The surface this nanobody covers, on a nucleotidyltransferase from candidate phyla bacteria, combines a hydrophobic patch, a cluster of aspartates and the exposed edge of a strand. All structures shown here are computed, and every gain, loss or tie in binding is an estimate rather than a measurement.

The target sequence: MISKQKLEKIKKICHKEPIEYLGLFGSMARNEQTKGSDVDLLIRYKGAFRLSISDHIKIEEQFKSALNRDVDLVTEKSVNERLKPYIYKDLVTIYGKR

The starting nanobody: EVQLVESGGGLVQAGGSLRLSCAASGFTFSKYITTWYRQAPGKEREWVAAIFASGSTYYADSVKGRFTISRDNSKNTVYLQMNSLKPEDTAVYYCNVQNTYNSPLEADYWGQGTQVTVSS

In silico complex, binder last:
């Protein structure tokens, strides 16, 4: 699980960036991570039509730096609609409301 | 050029096992969401299992506990191990690759499919 100090860094990034929601999913949310596993983060942006791919990558890099681990930053809308409920089952909210 | 080639399908008796492979060229799986789908005659294509760039996996309820998706980055191949096969698993199985961030126009690549037939 992510340390309290690292969670505070993540939340500060979320306050500064146009982020509506951030949650943890995947192996780490299920306590199935291995050493060196990437952190899977599900993100929903405020006014998503204004963000570029390069903006998304910069935000991913900020999370990677704050966590000192590789990050898989996945937008909510990129996930197949039928797959979403399975992600939501284990989703752990870091920032915002679902 | 991105190409996905599925293999490993065939005819098997109920209770048996098959391992499907999806070999990629033109990209590496470690940057994408890879999903196995299946389509039975007269039915809509449905997702079966997914593996994220991180290696995290998800399964449809109908296959959880019986199927395992995995990735071998050294071979640039994603697998679907199918155990305890049932006649209702009979379908053409497709490998699909997509990006981890939005755009309906990005990297929605499909293989040609491999037939799996499970006899009772």
């Amino acid at each position: 699980m992510i340390s309290k100090q690292k969670l505070e860094k993540i939340k500060k990034i979320c306050h500064k960036e146009p982020i509506e929601y951030l949650g943890l999913f995947g192996s780490m949310a299920r306590n199935e991570q291995t050493k060196g596993s990437d952190v899977d983060l599900l993100i929903r942006y405020k006014g998503a039509f204004r963000l570029s791919i390069s903006d998304h990558i910069k935000i991913e890099e900020q999370f990677k730096s704050a966590l000192n681990r590789d990050v898989d930053l996945v937008t909510e809308k990129s996930v197949n609609e039928r797959l979403k409920p399975y992600i939501y089952k284990d989703l752990v909210t870091i920032y915002g409301k679902r | 050029e991105v190409q996905l080639v599925e293999s490993g399908g065939g005819l098997v008796q109920a209770g048996g096992s098959l391992r499907l492979s999806c070999a990629a060229s033109g990209f590496t799986f470690s940057k994408y969401i890879t999903t196995w789908y299946r389509q039975a005659p007269g039915k809509e294509r449905e997702w079966v299992a997914a593996i994220f760039a991180s290696g995290s996996t998800y399964y449809a309820d109908s296959v959880k506990g019986r199927f395992t998706i995995s990735r071998d980055n050294s071979k640039n191949t994603v697998y679907l191990q199918m155990n305890s096969l049932k006649p209702e698993d009979t379908a053409v199985y497709y490998c699909n690759v997509q990006n981890t961030y939005n755009s309906p126009l990005e990297a929605d690549y499909w293989g040609q499919g491999t037939q799996v037939t499970v006899s009772s």

Numbering runs sequentially along each chain, with no antibody scheme. At the start, the binder's CDR2 loop lays Phe52 and Tyr58 against target Phe25, Leu83 and Ile87, while its Ser54 and Ser56 hydrogen-bond to target Asp40. CDR3 follows the target strand at Val74 and Thr75, and the framework meets target Asn80, Arg82, Leu83 and Tyr86.

## Design 1: position 54

Does S54N favour or disfavour binding? It is predicted to disfavour it strongly. In CDR2, Ser54 sits against target Asp38 and hydrogen-bonds to Asp40. With asparagine, the binder finds no reliable placement, so there are no new contacts to compare. The longer side chain may not fit among the aspartates. The starting design remains the running best.

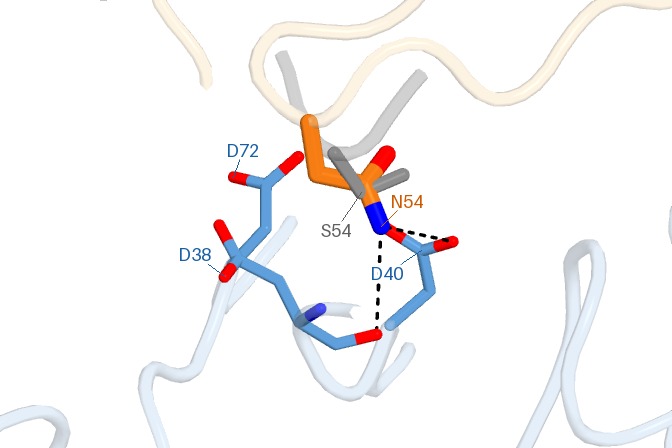
S54N near target Asp38, Asp40 and Asp72, with the old side chain in gray, the new one in orange and target residues in blue. Throughout, dashed lines are the polar contacts of just the one model drawn; the text goes by what most predictions agree on, which may be fewer bonds.

## Design 2: position 102

Does the N102P variant retain, exceed or fall short of the running best's binding? It exceeds it in the prediction. In CDR3, Asn102 makes a backbone hydrogen bond to target Thr75. Proline instead rests against target His56 and Thr75, and binder Tyr101 takes up a backbone bond to Thr75. The added packing may outweigh the bond lost between binder Thr100 and target Ser78. N102P is carried forward.

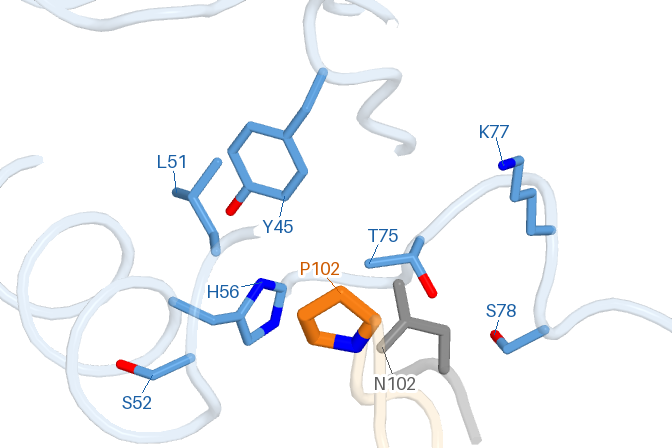
N102P with target His56, Thr75, Lys77 and Ser78.

## Design 3: positions 52 and 102

Will the target be bound less tightly after F52L/P102L? Yes, far less tightly, by prediction. Binder Leu52 keeps target Phe25 and meets Asp40, but loses the ring's contacts with Val74, Leu83 and Ile87. Binder Leu102 only grazes the surface that proline covers. Both changes thin the packing, so either could be responsible, and neither is kept.

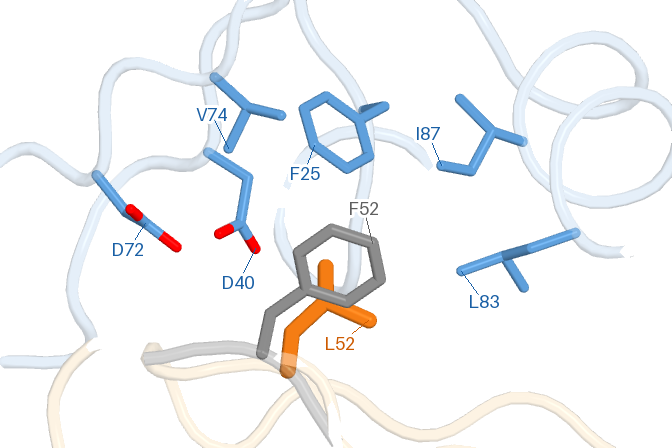
F52L with target Phe25, Asp40, Val74, Leu83 and Ile87.

## Design 4: position 100

What happens to binding if we go with T100D? Predicted binding gets weaker. The binder's aspartate preserves threonine's contact with target Val74 and its backbone pairing with Thr75, and even adds a bond to Ser78. However, it brings a negative charge close to target Asp72, and repulsion is the likely cost. Threonine stays.

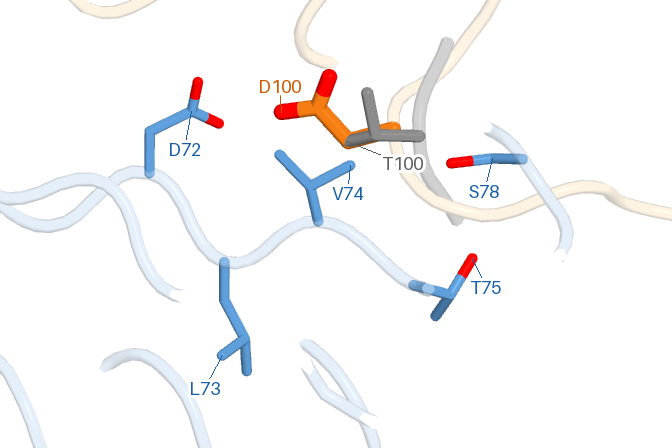
T100D beside target Asp72, Val74, Thr75 and Ser78.

## Design 5: positions 52, 53 and 101

Is F52P/A53P/Y101G favourable or unfavourable for binding? It is computed to be very unfavourable, and the nanobody adopts a different pose. Binder position 52 leaves the hydrophobic patch for target Ile57 and Glu61, and position 53 loses its faint contacts. Binder Gly101 merely brushes target Lys58, whereas tyrosine covers Ile53 and His56. Removing aromatic rings while constraining CDR2 probably undoes the fit, and the design is dropped.

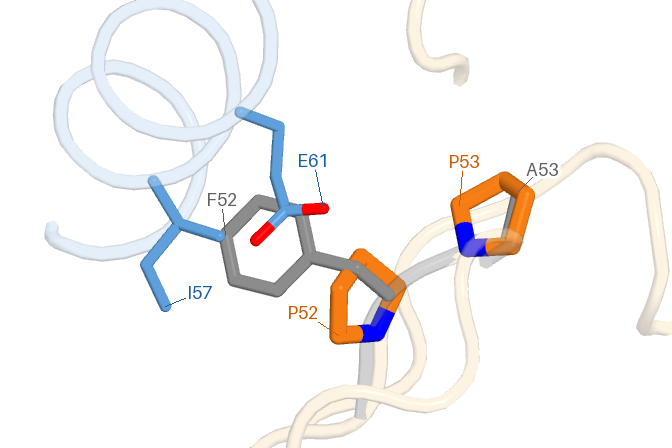
F52P/A53P near target Ile57 and Glu61, with the old binder laid onto the new pose.

## Design 6: positions 56 and 58

Does S56D/Y58F match, beat or fall short of the running best? Its modelled binding falls far short. Binder Ser56 hydrogen-bonds to target Asp40, whereas aspartate confronts it with a like charge. Binder Phe58 keeps the main hydrophobic contacts but loses tyrosine's hydrogen bonds to target Gly26 and Arg30, and binder Thr57 also lets go of Arg30. Repulsion and lost bonds may both contribute. Neither mutation is kept.

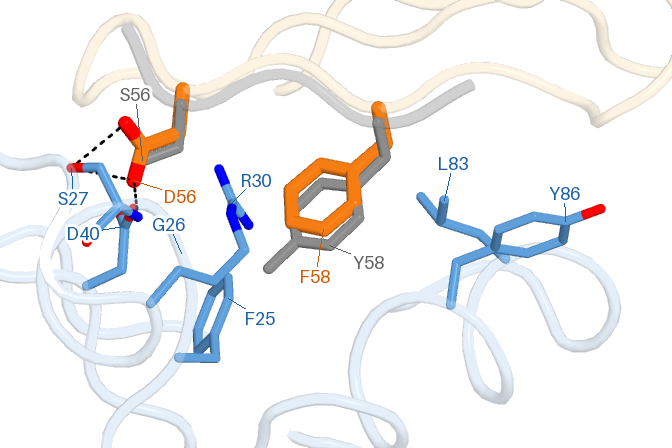
S56D/Y58F with target Gly26, Ser27, Arg30 and Asp40.

## Design 7: positions 58 and 59

Is the target held less tightly after Y58I/Y59F? Yes, the predicted hold is weaker. Binder Tyr58 spans target Phe25, Gly26, Leu83, Tyr86 and Ile87, but isoleucine reaches only Leu83 and makes no hydrogen bonds. Binder Phe52 loses some packing too, and Glu44 its salt bridge to target Arg82. Either ring at binder position 59 only skims target Tyr86, making position 58 the likelier cause. The running best stands.

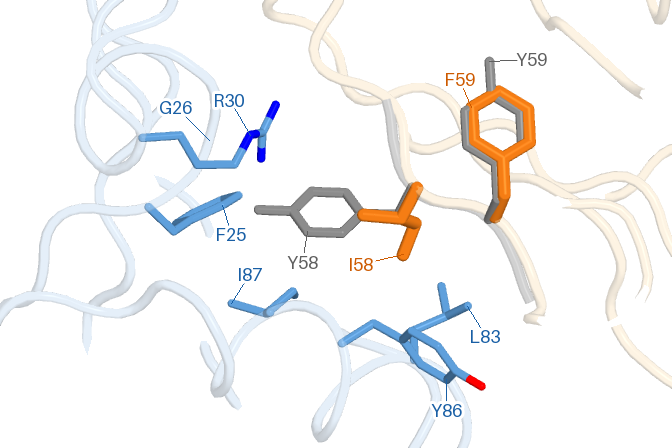
Y58I/Y59F with target Phe25, Leu83, Tyr86 and Ile87.

## Design 8: positions 56 and 105

What does S56R/L105G do to binding? It becomes much weaker in the prediction, with no trustworthy pose. Arginine might seem a natural partner for target Asp40, but binder Ser56 nestles against target Gly26 and Ser27, where a long side chain may lack room. Binder Leu105 has no lasting contact to lose, though this design cannot separate the mutations. Both are discarded.

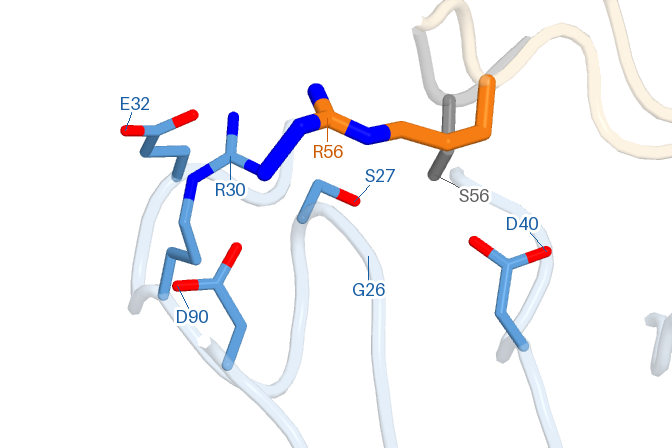
S56R near target Gly26, Ser27, Arg30 and Asp40.

## Design 9: positions 56 and 101

Does S56T/Y101F help or hinder binding? It is predicted to help. Binder Thr56 keeps the hydrogen bond to target Asp40, although CDR2 loses its bonds to Ser27 and Arg30. Binder Phe101 gives up a backbone bond to target Thr75, but extends its packing from Ile53 and His56 to Tyr45, Leu51, Ser52 and Thr75. Binder Thr100 gains bonds to target Leu73 and Ser78.

Without its hydroxyl, the ring may settle better into this largely nonpolar pocket, but the gain belongs to the pair. Both are carried forward.

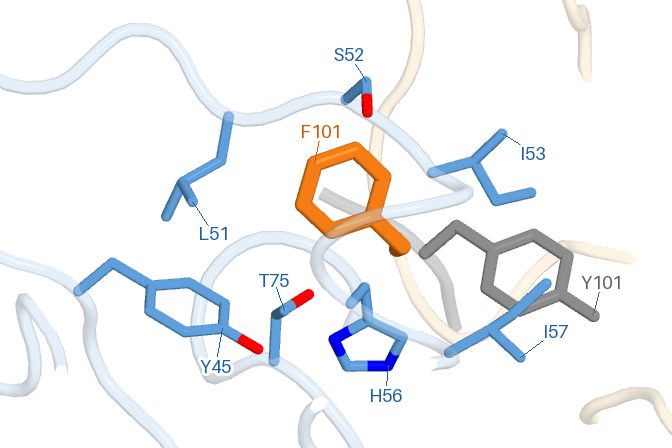
Y101F among target Tyr45, Leu51, Ser52, Ile53, His56 and Thr75.

## Design 10: positions 53, 99 and 108

Does A53G/N99G/D108E retain, exceed or fall below the running best's binding? It is computed to exceed it. Binder Ala53 hardly reaches target Asp38 and Asp72, whereas glycine forms a backbone hydrogen bond to Asp72, perhaps because the loop can approach more closely. Binder Ser54 now also leans on that aspartate, and Phe101 gains a backbone bond to target Ser78.

Binder position 99 still only brushes target Ser78, and position 108 stays out of steady contact. No mutation is tested alone, and all three join the running best.

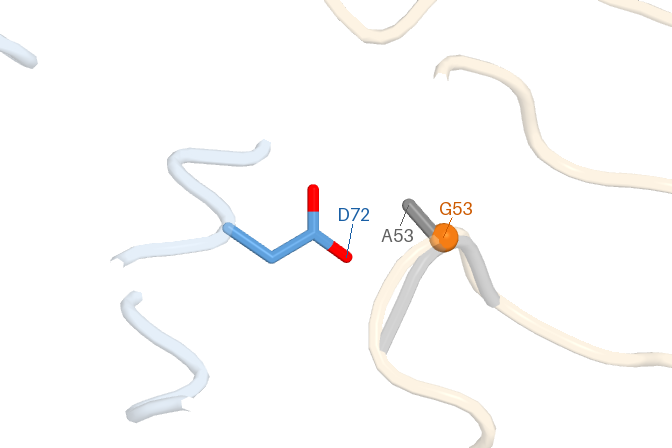
A53G beside target Asp72.

## Design 11: positions 29 and 105

Will F29I/L105G loosen the hold on the target? No, predicted binding is about equally tight. Neither binder position, in CDR1 and CDR3 respectively, engages the target steadily before or after. Binder Glu44 loses its salt bridge to target Arg82, and binder Ser54 its packing against target Asp72, suggesting that these contacts are dispensable. The mutations are not adopted.

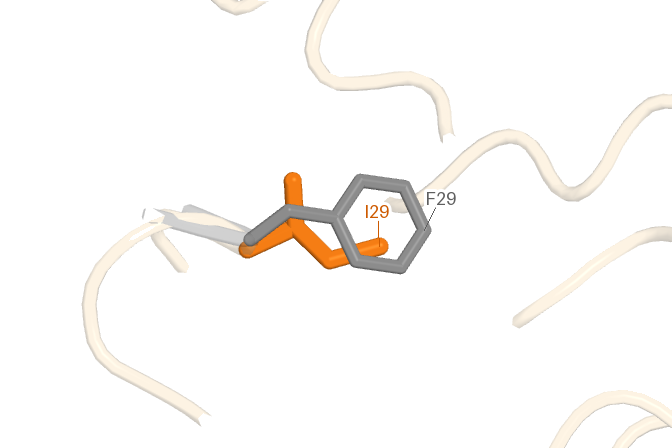
F29I, with no target residue near enough to draw.

## Design 12: positions 103 and 105

What happens to binding with S103G/L105G? Very little, according to the prediction. These CDR3 positions lack stable target contacts with or without their side chains. Binder Thr100 gains a hydrogen bond to target His56 while binder Ser54 slips off target Asp72, with no net benefit. The running best is unchanged.

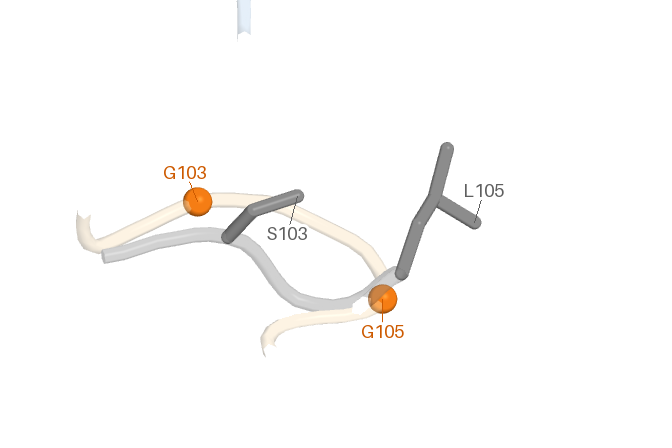
S103G/L105G, with no target residue near enough to draw.

## Design 13: positions 32, 102 and 103

Does Y32R/P102N/S103G favour or disfavour binding? It is predicted to do neither. Binder Pro102 lies against target Thr75 and Lys77, while asparagine meets Lys77 and Ser78 and bonds to the Lys77 backbone. The other mutated positions make no steady contact.

Binder Lys31 gains a salt bridge to target Glu60 and a bond to Val71, but binder Phe101 loses its hold on target Thr75 and Ser78. These changes may cancel, so proline appears replaceable in this setting. The running best stays.

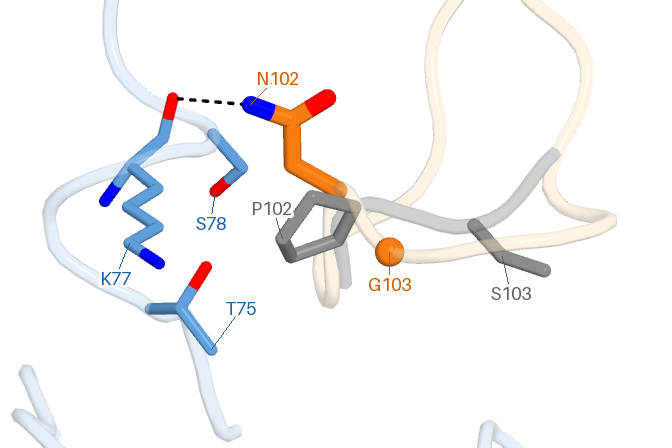
P102N/S103G with target Thr75, Lys77 and Ser78.

## Design 14: position 29

Does F29I alone retain, exceed or fall short of the running best's binding? It retains it in the model. Neither side chain has a persistent target contact, and the loss of packing between binder Ser54 and target Asp72 again carries no evident cost. Phenylalanine stays.

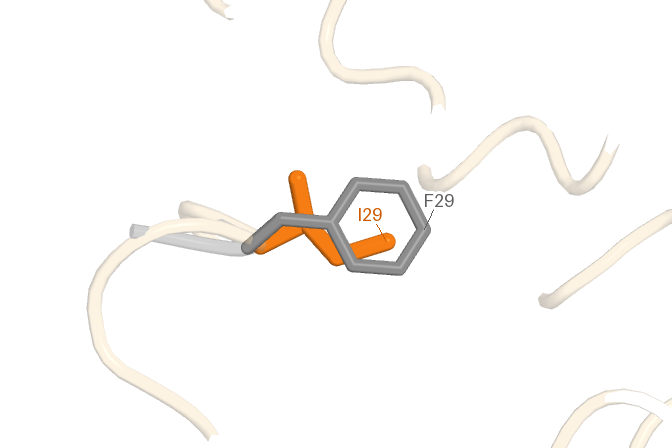
F29I on its own, with no target residue close enough to show.

## Design 15: positions 33 and 52

Will the target be bound less tightly after I33N/F52W? Yes, the predicted loss is large. Binder Trp52 keeps phenylalanine's partners and adds target Val79, so its own contacts do not explain the result. In CDR1, Asn33 loses isoleucine's light touch on target Val74 and Ser78, and binder Ser54, Phe101 and Pro102 also shed contacts. The bulkier ring may displace the loops, or Ile33 may help support them. Neither mutation is kept.

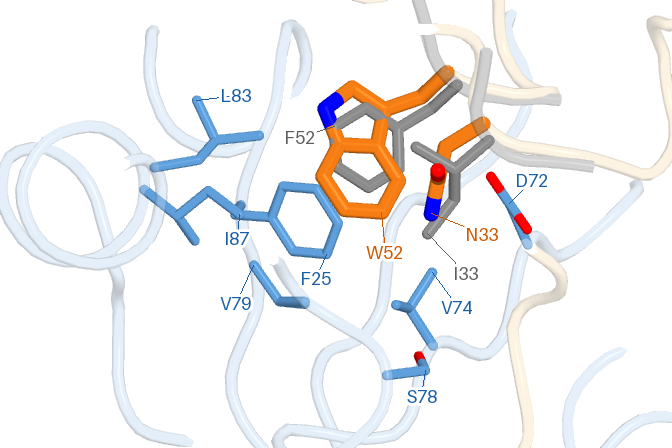
I33N/F52W with target Phe25, Val74, Ser78, Val79, Leu83 and Ile87.

## Design 16: position 101

What becomes of binding with F101K? It is expected to weaken. The binder's lysine lies along target Ile53, His56 and Ile57 but gives up Tyr45, Leu51, Ser52 and Thr75. CDR3 also loses hydrogen bonds to target Leu73 and Ser78. A flexible, charged chain seems a poor substitute for a flat ring here, and phenylalanine stays.

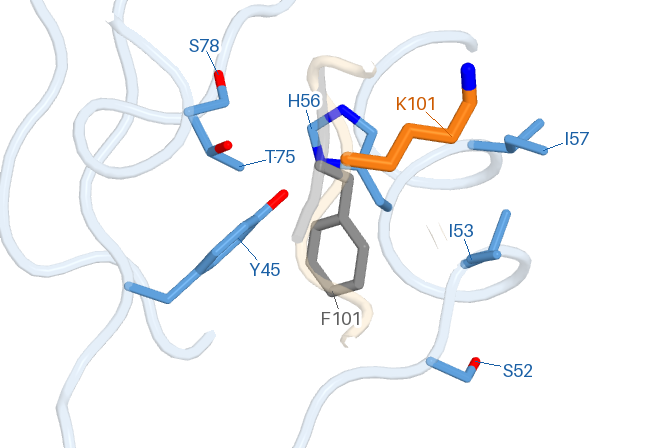
F101K among target Tyr45, Ile53, His56 and Ile57.

## Design 17: positions 57, 101 and 106

Does T57V/F101Y/E106Q work for or against binding? Against it, in the prediction. Binder Tyr101, like lysine, contacts target Ile53, His56 and Ile57 while missing Tyr45, Leu51 and Ser52. Binder position 57 has no steady contact either way, and Gln106 trades a glancing contact with target Ile53 for packing against Ser78. The result fits a pocket that disfavours the hydroxyl, although the other mutations may contribute. None is carried forward.

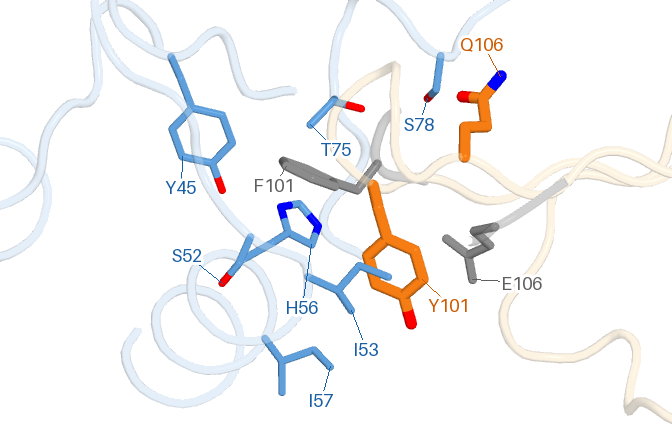
F101Y/E106Q with target Tyr45, Ile53, His56, Ile57 and Ser78.

## Design 18: position 34

Does T34S match, surpass or trail the running best? Its computed binding is about the same. Neither threonine nor serine at this CDR1 position contacts the target steadily, so the missing methyl group seems to matter little. The mutation is not adopted.

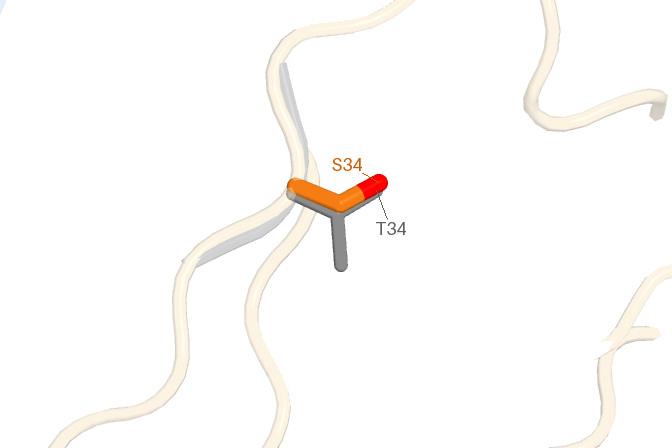
T34S, with no target residue near enough to draw.

## The best design and what the target wants

Design 10 is the best overall, carrying A53G/S56T/N99G/Y101F/N102P/D108E. Its predicted binding is far better than the starting design's, and its interface is modelled with confidence.

Its sequence: EVQLVESGGGLVQAGGSLRLSCAASGFTFSKYITTWYRQAPGKEREWVAAIFGSGTTYYADSVKGRFTISRDNSKNTVYLQMNSLKPEDTAVYYCNVQGTFPSPLEAEYWGQGTQVTVSS

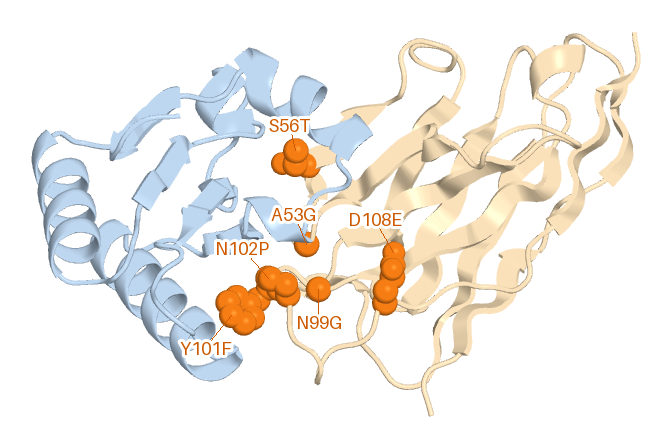
The whole final complex, with the target in pale blue, the binder in pale orange and side chains that differ from the start as orange spheres.

The predictions favour aromatic rings of the appropriate size on the target's nonpolar surfaces. Binder Phe52 and Tyr58 cover the patch around target Phe25, Leu83 and Ile87, with framework Trp47 alongside. Designs that replace either ring fare worse, though always with another mutation present. In the pocket by target Tyr45, Ile53 and His56, phenylalanine at binder position 101 is favoured over lysine and, less directly, over tyrosine.

Facing the target's aspartates, the predictions favour small, uncharged hydrogen-bonding residues: binder Gly53, Ser54 and Thr56. Along the target strand, they favour binder Thr100 pairing its backbone with target Thr75, with proline at binder position 102 useful but not essential. Changes at binder positions 29, 32, 34, 103 and 105 bring no predicted gain.

The changes to avoid, by these predictions, are negative charge beside target Asp40 or Asp72, longer side chains at binder positions 54 and 56, and loss of the close aromatic fit at binder positions 52, 58 and 101.